The target was a DUF2249 domain-containing protein from Mycobacteriaceae.

Target sequence: MFMTLFDDPHAIDDTDEFDVRQIPKSQRHPMIFARFDALAAGESFVLVNSHDPIHLREEFARDRPGAYEWRYLEGSQSDRLWRIRIVRITEGDLLGLL

Starting nanobody binder, numbered sequentially along the chain: EVQLVESGGGLVQPGGSLRLSCTASGMIRKIAFMGWYRQAPGNQRELAATIISSGLKIYADSVKGRFTISRDKNTVYLQMNSLKPEDTAVYYCHLYALVAGRPTRDYWGQGTQVTVSS

Backbone model:
């Protein structure tokens, strides 16, 4: 019998969610990019945020062009819940192996 | 297998200090995050502090100025000063890392109890 680590009944898939709502706003983008940059090609995570992260999407387009796929899964301003699957699609350097 | 060994928890009075440590073992190739989350009874697990691959230290607003995170290779430390009853929680070592033969994933320690009470 396995329990999820966070016991959140509203979580869709806790194993690949990255919830940044409790992280100070100025520090969210560095953490999100650190998580993305650690992915192998084909891997992904689900960003969970309280608002539509338009500026982050612009940073991805600017700083990681052609390397990712951005897929809105859920977006509600009234519930303050936005879920975005971010997929790494380019082959990356294996961090720490090169 | 990856193992996270935590230590340093315990019972302390308000205003006191504790120092947590966590050592990660296994065939770890690259650490993207290493730090601490905490969970009080009835609450969701929340970030306390973490160090990311660039060396940037990230703190929850509730612990800024009181907690200091540091890392030496595969060991992370959390110095907790000016402890308050609100800091009472199970503290989980957290690792997000590339490990040989596995997809990049989160790994979690067993948790260590910190209790701040008079």
């Amino acid at each position: 019998m396995f329990m999820t680590l966070f016991d959140d009944p509203h979580a869709i898939d806790d194993t690949d969610e990255f919830d940044v709502r409790q992280i100070p706003k100025s520090q969210r983008h560095p953490m999100i990019f650190a998580r993305f940059d650690a992915l192998a090609a084909g891997e992904s995570f689900v960003l969970v945020n309280s608002h539509d992260p338009i500026h982050l999407r612009e940073e991805f387009a600017r700083d990681r062009p052609g390397a990712y796929e951005w897929r809105y899964l859920e977006g509600s301003q009234s519930d303050r819940l936005w879920r975005i699957r971010i997929v790494r699609i380019t082959e990356g350097d294996l961090l720490g192996l090169l | 297998e990856v193992q996270l060994v935590e230590s340093g928890g315990g019972l302390v009075q308000p205003g006191g200090s504790l120092r947590l440590s966590c050592t990660a073992s296994g065939m770890i190739r690259k650490i993207a995050f290493m730090g601490w989350y905490r969970q009080a009874p009835g609450n969701q697990r929340e970030l306390a502090a973490t160090i990311i691959s660039s060396g940037l230290k990230i703190y929850a607003d509730s612990v800024k100025g009181r907690f200091t995170i540091s890392r030496d290779k595969n060991t992370v430390y959390l110095q907790m000063n000016s402890l308050k009853p609100e800091d009472t929680a199970v503290y989980y070592c957290h690792l997000y890392a590339l490990v040989a033969g596995r997809p990049t994933r989160d790994y979690w320690g067993q948790g260590t109890q910190v209790t701040v009470s008079s």

All structures and effects described here were computed by prediction and may not reflect real binding.

Round 1 made Tyr96Asn and Leu98Ile in the binder's CDR3, where Tyr96 lay against target Arg35 and Ala38 and Leu98 had no stable contact. With these edits, predicted affinity fell. The binder shifted, and although Ile98 reached target Ala38, both Asn96 and binder Thr104 were left without that contact. Asparagine probably offered too little surface to replace the ring.

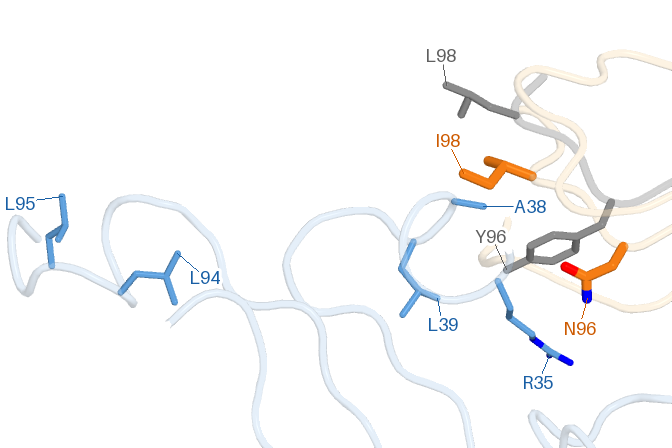
Tyr96Asn and Leu98Ile near target Arg35 and Ala38, with old side chains gray, new ones orange and target residues blue. Dashes in these pictures mark polar contacts in a single prediction; the discussion ignores those that don't recur across predictions.

Round 2 combined Lys30Trp in CDR1 with Ile58Phe in CDR2. Lys30 grazed target Gly96, and Ile58 rested on target Gln27 and Met31. Predicted binding showed a loss relative to the template. Trp30 only brushed target Leu97. Phe58 reached target Pro30, but binder Thr50, Ile52 and Leu56 lost contacts with that helix, suggesting that the added bulk displaced them.

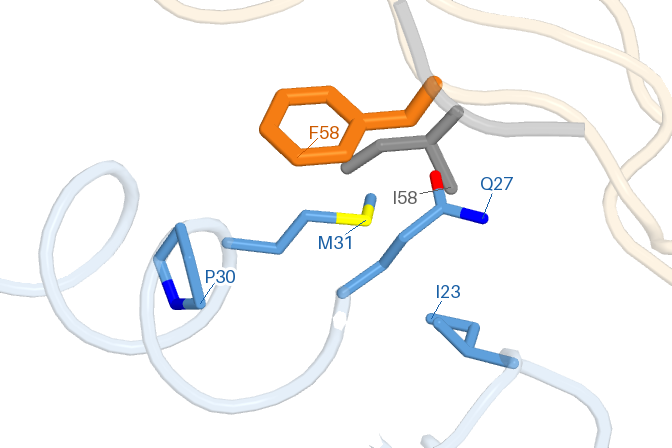
Ile58Phe beside target Gln27, Pro30 and Met31.

Round 3 introduced Tyr96His, Leu98Glu and Pro103Ile, the last replacing a CDR3 proline that skimmed target Glu43. In silico, the edits lowered affinity. His96 hydrogen-bonded to target Arg35, but the pose moved, breaking the salt bridge from binder Asp106 to Arg35 and the backbone hydrogen bond from binder Thr104 to Glu43. The new bond apparently did not repay these losses.

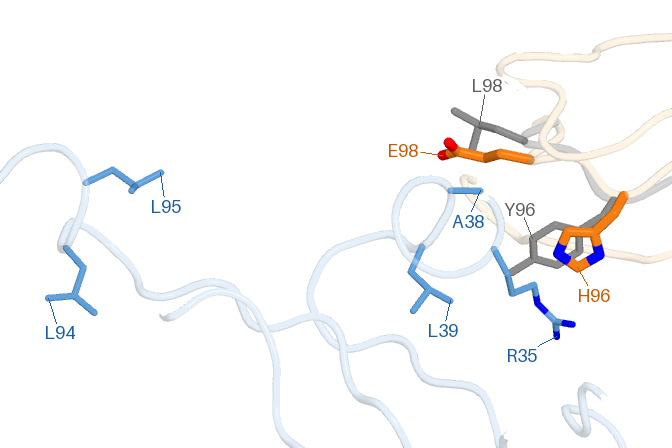
Tyr96His and Leu98Glu near target Arg35 and Ala38.

Round 4 paired Phe33Glu in CDR1 with Arg102Val in CDR3. Phe33 nestled among target Phe18, Met31, Ala34 and Arg35, while Arg102 had no lasting contact. The modeled complex suggested tighter binding, and this variant became the template. Glu33 formed a salt bridge with Arg35, and Val102 stayed free. In the shifted pose, binder Lys30 hydrogen-bonded to the backbone of target Asp37 and lay on Ala38. These polar contacts plausibly outweighed the lost aromatic packing.

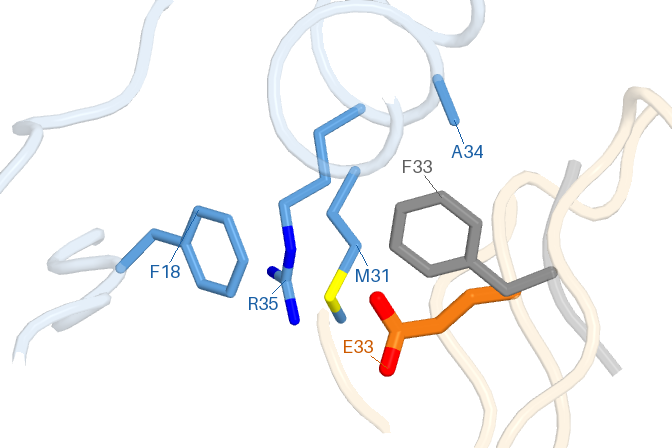
Phe33Glu among target Phe18, Met31, Ala34 and Arg35.

Round 5 tested Lys30Ile and Glu33Phe, replacing the residues that engaged target Asp37, Ala38 and Arg35. Introduced together, they severely compromised predicted affinity. Phe33 recovered its original packing and Ile30 moved to target Leu97. Neither hydrocarbon side chain could supply the former salt bridge or hydrogen bond, which probably explained the drop.

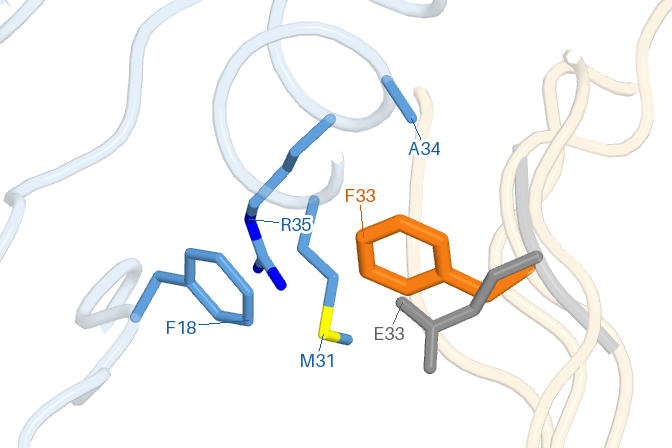
Glu33Phe among target Phe18, Met31, Ala34 and Arg35.

Round 6 made Lys57Thr in CDR2 and Leu98Arg and Ala100Arg in CDR3. Lys57 grazed target Gln27, Leu98 grazed target Ala38, and Ala100 had no steady partner. With these edits, computed affinity rose, and all were carried forward. The pose adjusted and Arg98 settled against target Ala40, while the other two positions remained peripheral. Arginine's reach, or added positive charge facing an acidic target, may have helped.

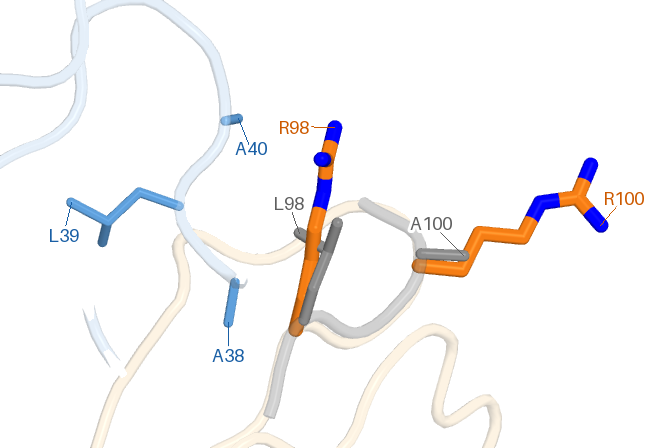
Leu98Arg and Ala100Arg with target Ala38, Leu39 and Ala40.

Round 7 combined Tyr59Asp, at a CDR2 position on the fringe of target Pro24, with Tyr96Asn, whose tyrosine now leaned on target Arg35 alone. Predicted binding showed a large loss against the template. Both replacements kept their partners, and binder Ala32 also met Arg35, so the contacts did not explain the decline.

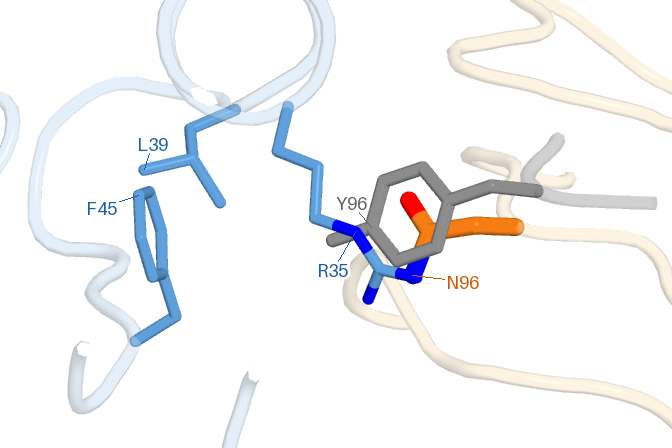
Tyr96Asn near target Arg35, Leu39 and Phe45.

Round 8 introduced Thr57Met, Arg105Val and Asp106Tyr. Thr57 brushed target Gln27, while in CDR3 Arg105 was unengaged and Asp106 was salt-bridged to target Arg35. In silico, affinity dropped sharply. Tyr106 spread over target Asp14, Thr15, Glu17 and Arg35, hydrogen-bonding to Arg35 and the Glu17 backbone. Forcing a bulky ring into this polar patch may have been costly, as may removing Arg105 near acidic target residues.

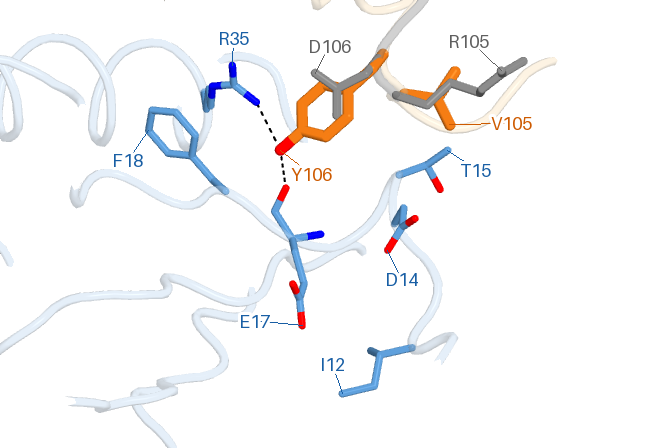
Asp106Tyr and Arg105Val near target Asp14, Thr15, Glu17 and Arg35.

Round 9 joined Glu33Phe to Ile58Pro, altering the residues that met target Arg35 and target Gln27 and Met31, respectively. The modeled complex indicated looser binding. Pro58 kept its partners, but Phe33 again traded the salt bridge for packing, and binder Lys30 left target Ala38. The missing charge was a likely cause, although proline could also have strained the backbone.

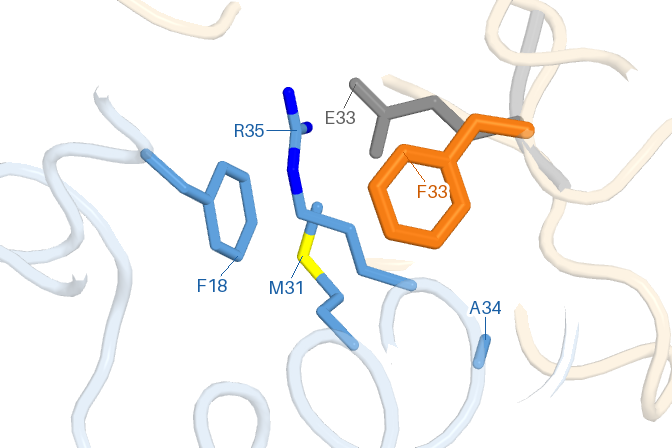
Glu33Phe beside target Met31, Ala34 and Arg35.

Round 10 made Ser53Asp in CDR2, Pro103Thr and Asp106Gln. Ser53 and Pro103 lightly touched target Ala34 and Glu43, respectively, and Asp106 paired with target Arg35. Introduced into the binder, the edits roughly conserved predicted affinity, and the template was retained. Asp53 and Thr103 sat more firmly on their partners, while Gln106 hydrogen-bonded to target Asp13. The salt bridge from position 106 thus seemed replaceable, at least alongside these new contacts.

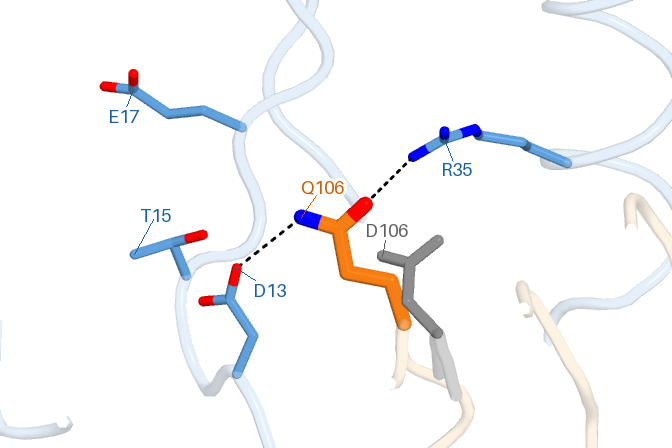
Asp106Gln near target Asp13 and Arg35.

Round 11 tested Tyr59Leu, Tyr96Val and Pro103Asp, at positions adjoining target Pro24, Arg35 and Glu43, respectively. With these edits, predicted affinity fell steeply. Val96 still touched Arg35, and binder Arg98 gained hydrogen bonds to the target backbone, but Asp103 lay close to the like-charged Glu43. Repulsion and the loss of the Tyr96 ring were both plausible causes.

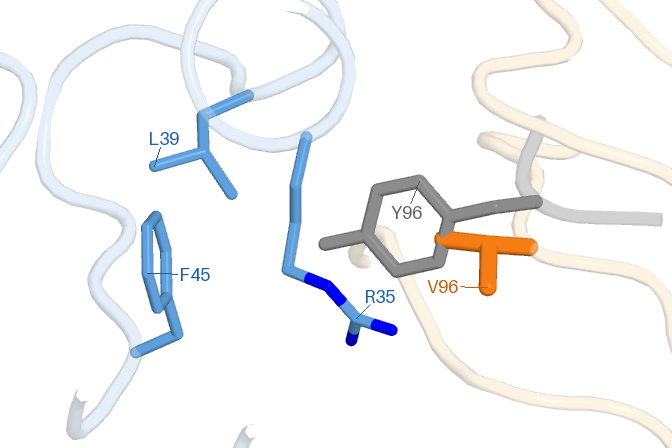
Tyr96Val near target Arg35, Leu39 and Phe45.

Round 12 combined Arg29Ser in CDR1 with Ile52Thr and Leu56Ile in CDR2. Arg29 had no stable contact, Ile52 covered target Pro30, Met31 and Ala34, and Leu56 rested on Pro30. Computed binding showed a heavy loss relative to the template. Thr52 retained only Ala34, and Ile56 scarcely reached Pro30. This hydrophobic face of the helix was probably left poorly covered.

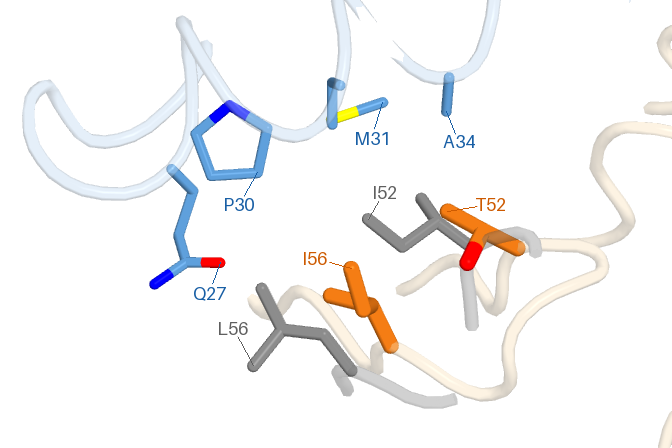
Ile52Thr and Leu56Ile facing target Pro30, Met31 and Ala34.

Round 13 introduced Arg29Leu, Ser54Thr in CDR2, and Tyr59Met. Of the old residues, only Tyr59 touched the target, faintly, at Pro24. In silico, the edits raised affinity, and the variant became the template. Met59 also brushed target Gln27, while Leu29 and Thr54 made no steady contact, leaving the gain largely unexplained.

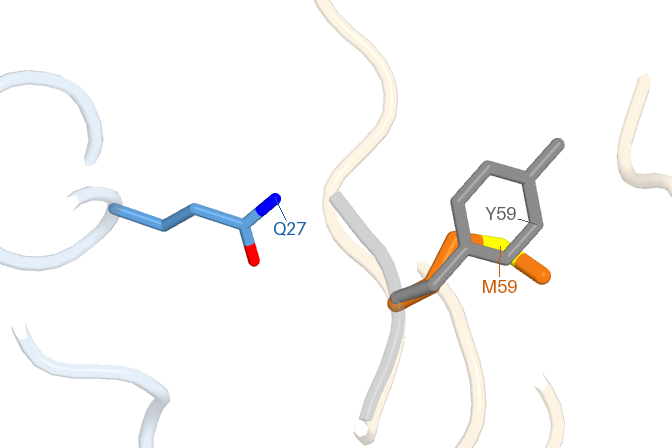
Tyr59Met near target Gln27.

Round 14 paired Lys30Arg with Ile58Val. Lys30 engaged the target's Asp37 backbone and Ala38, and Ile58 lay on target Gln27 and Met31. The modeled complex suggested essentially unchanged binding, so the template stood. Both conservative replacements preserved these contacts, which probably explained their tolerance, although Arg30 approached the like-charged target Arg88.

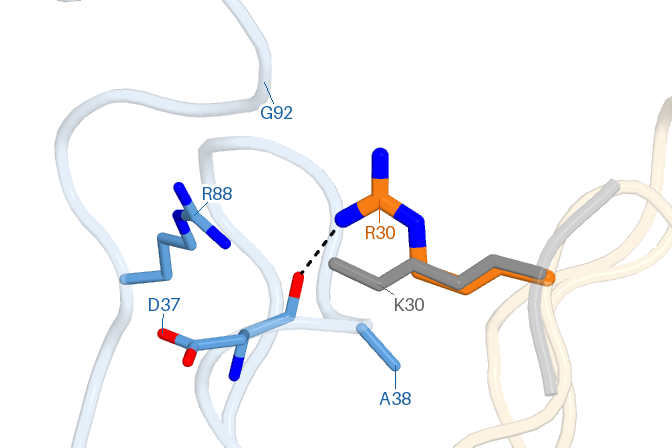
Lys30Arg near target Asp37, Ala38 and Arg88.

Round 15 combined Lys30Arg with Tyr96Val, again removing the ring that rested on target Arg35. Together, the edits badly compromised predicted affinity. Val96 still touched Arg35, while Arg30 lost the hydrogen bond to target Asp37 and lay against Ala38, Leu94 and Leu95. Since Lys30Arg had been tolerated in round 14, suspicion fell mainly on Tyr96Val.

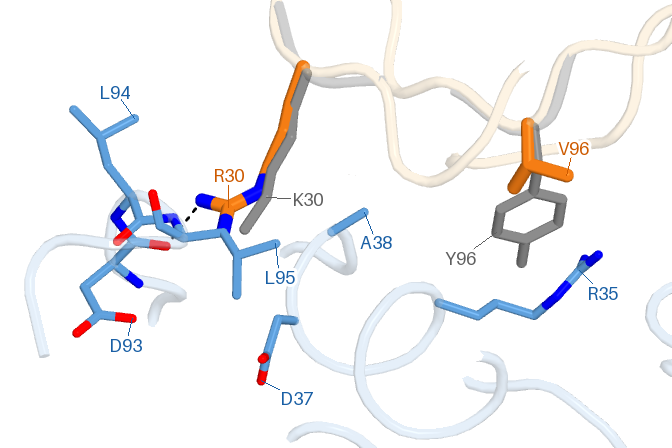
Lys30Arg and Tyr96Val near target Arg35, Asp37, Ala38, Leu94 and Leu95, with the old binder laid onto the new pose.

Round 16 made Lys30Met, Ile52Asp and Thr57Asn. Lys30 bonded to the target's Asp37 backbone, Ile52 covered target Pro30, Met31 and Ala34, and Thr57 skimmed target Gln27. With these edits, predicted affinity fell greatly. The binder could not be placed reliably, so its new contacts were unknown. Losing a hydrogen-bond donor and putting a charge against a hydrophobic surface could each have contributed.

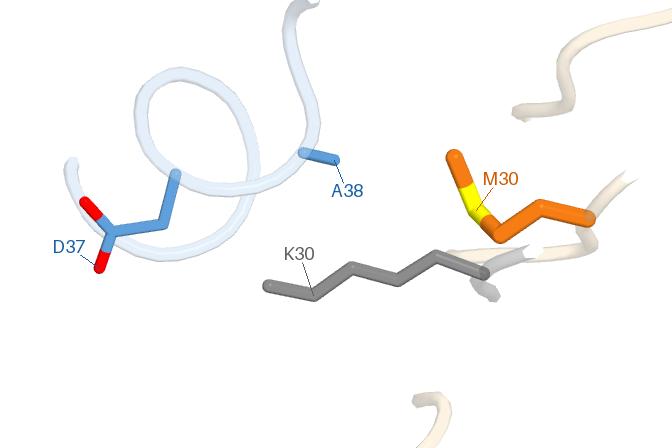
Lys30Met with target Asp37 and Ala38.

The best design was the template from round 13, carrying Arg29Leu, Phe33Glu, Ser54Thr, Lys57Thr, Tyr59Met, Leu98Arg, Ala100Arg and Arg102Val. It was predicted to bind far better than the starting nanobody, with a confidently modeled interface.

Final sequence: EVQLVESGGGLVQPGGSLRLSCTASGMILKIAEMGWYRQAPGNQRELAATIISTGLTIMADSVKGRFTISRDKNTVYLQMNSLKPEDTAVYYCHLYARVRGVPTRDYWGQGTQVTVSS

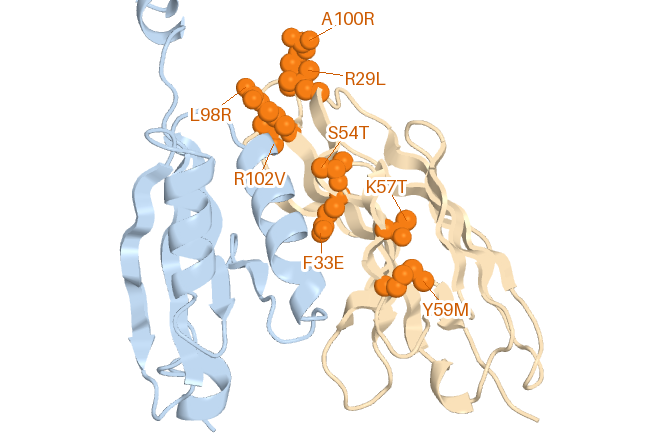
The final complex, with the target pale blue, the binder pale orange and side chains that differ from the start as orange spheres.

Although no edit was tested alone, the predictions favored a binder that surrounded target Arg35 with an acid at position 33 and tyrosine at 96; every variant lacking Tyr96 fared worse. Binder Asp106 added a salt bridge to Arg35, though a variant with glutamine there held level. The helix face of target Gln27, Pro30, Met31 and Ala34 suited aliphatic side chains: isoleucine at binder position 52, leucine at 56, and isoleucine or valine at 58. Lysine or arginine at binder position 30 could bond to the target's Asp37 backbone, while binder Arg98 and Thr104 held the loop and strand at target Leu39, Ala40 and Glu43.

The predictions disfavored variants with hydrophobic residues at binder position 30, a return to phenylalanine at 33, polar residues at 52, proline at 58, aromatic rings at 58 or 106, or an acid at 103 beside target Glu43. Additional contacts were of little predicted value when they came at the expense of the well-matched ones along the target helix.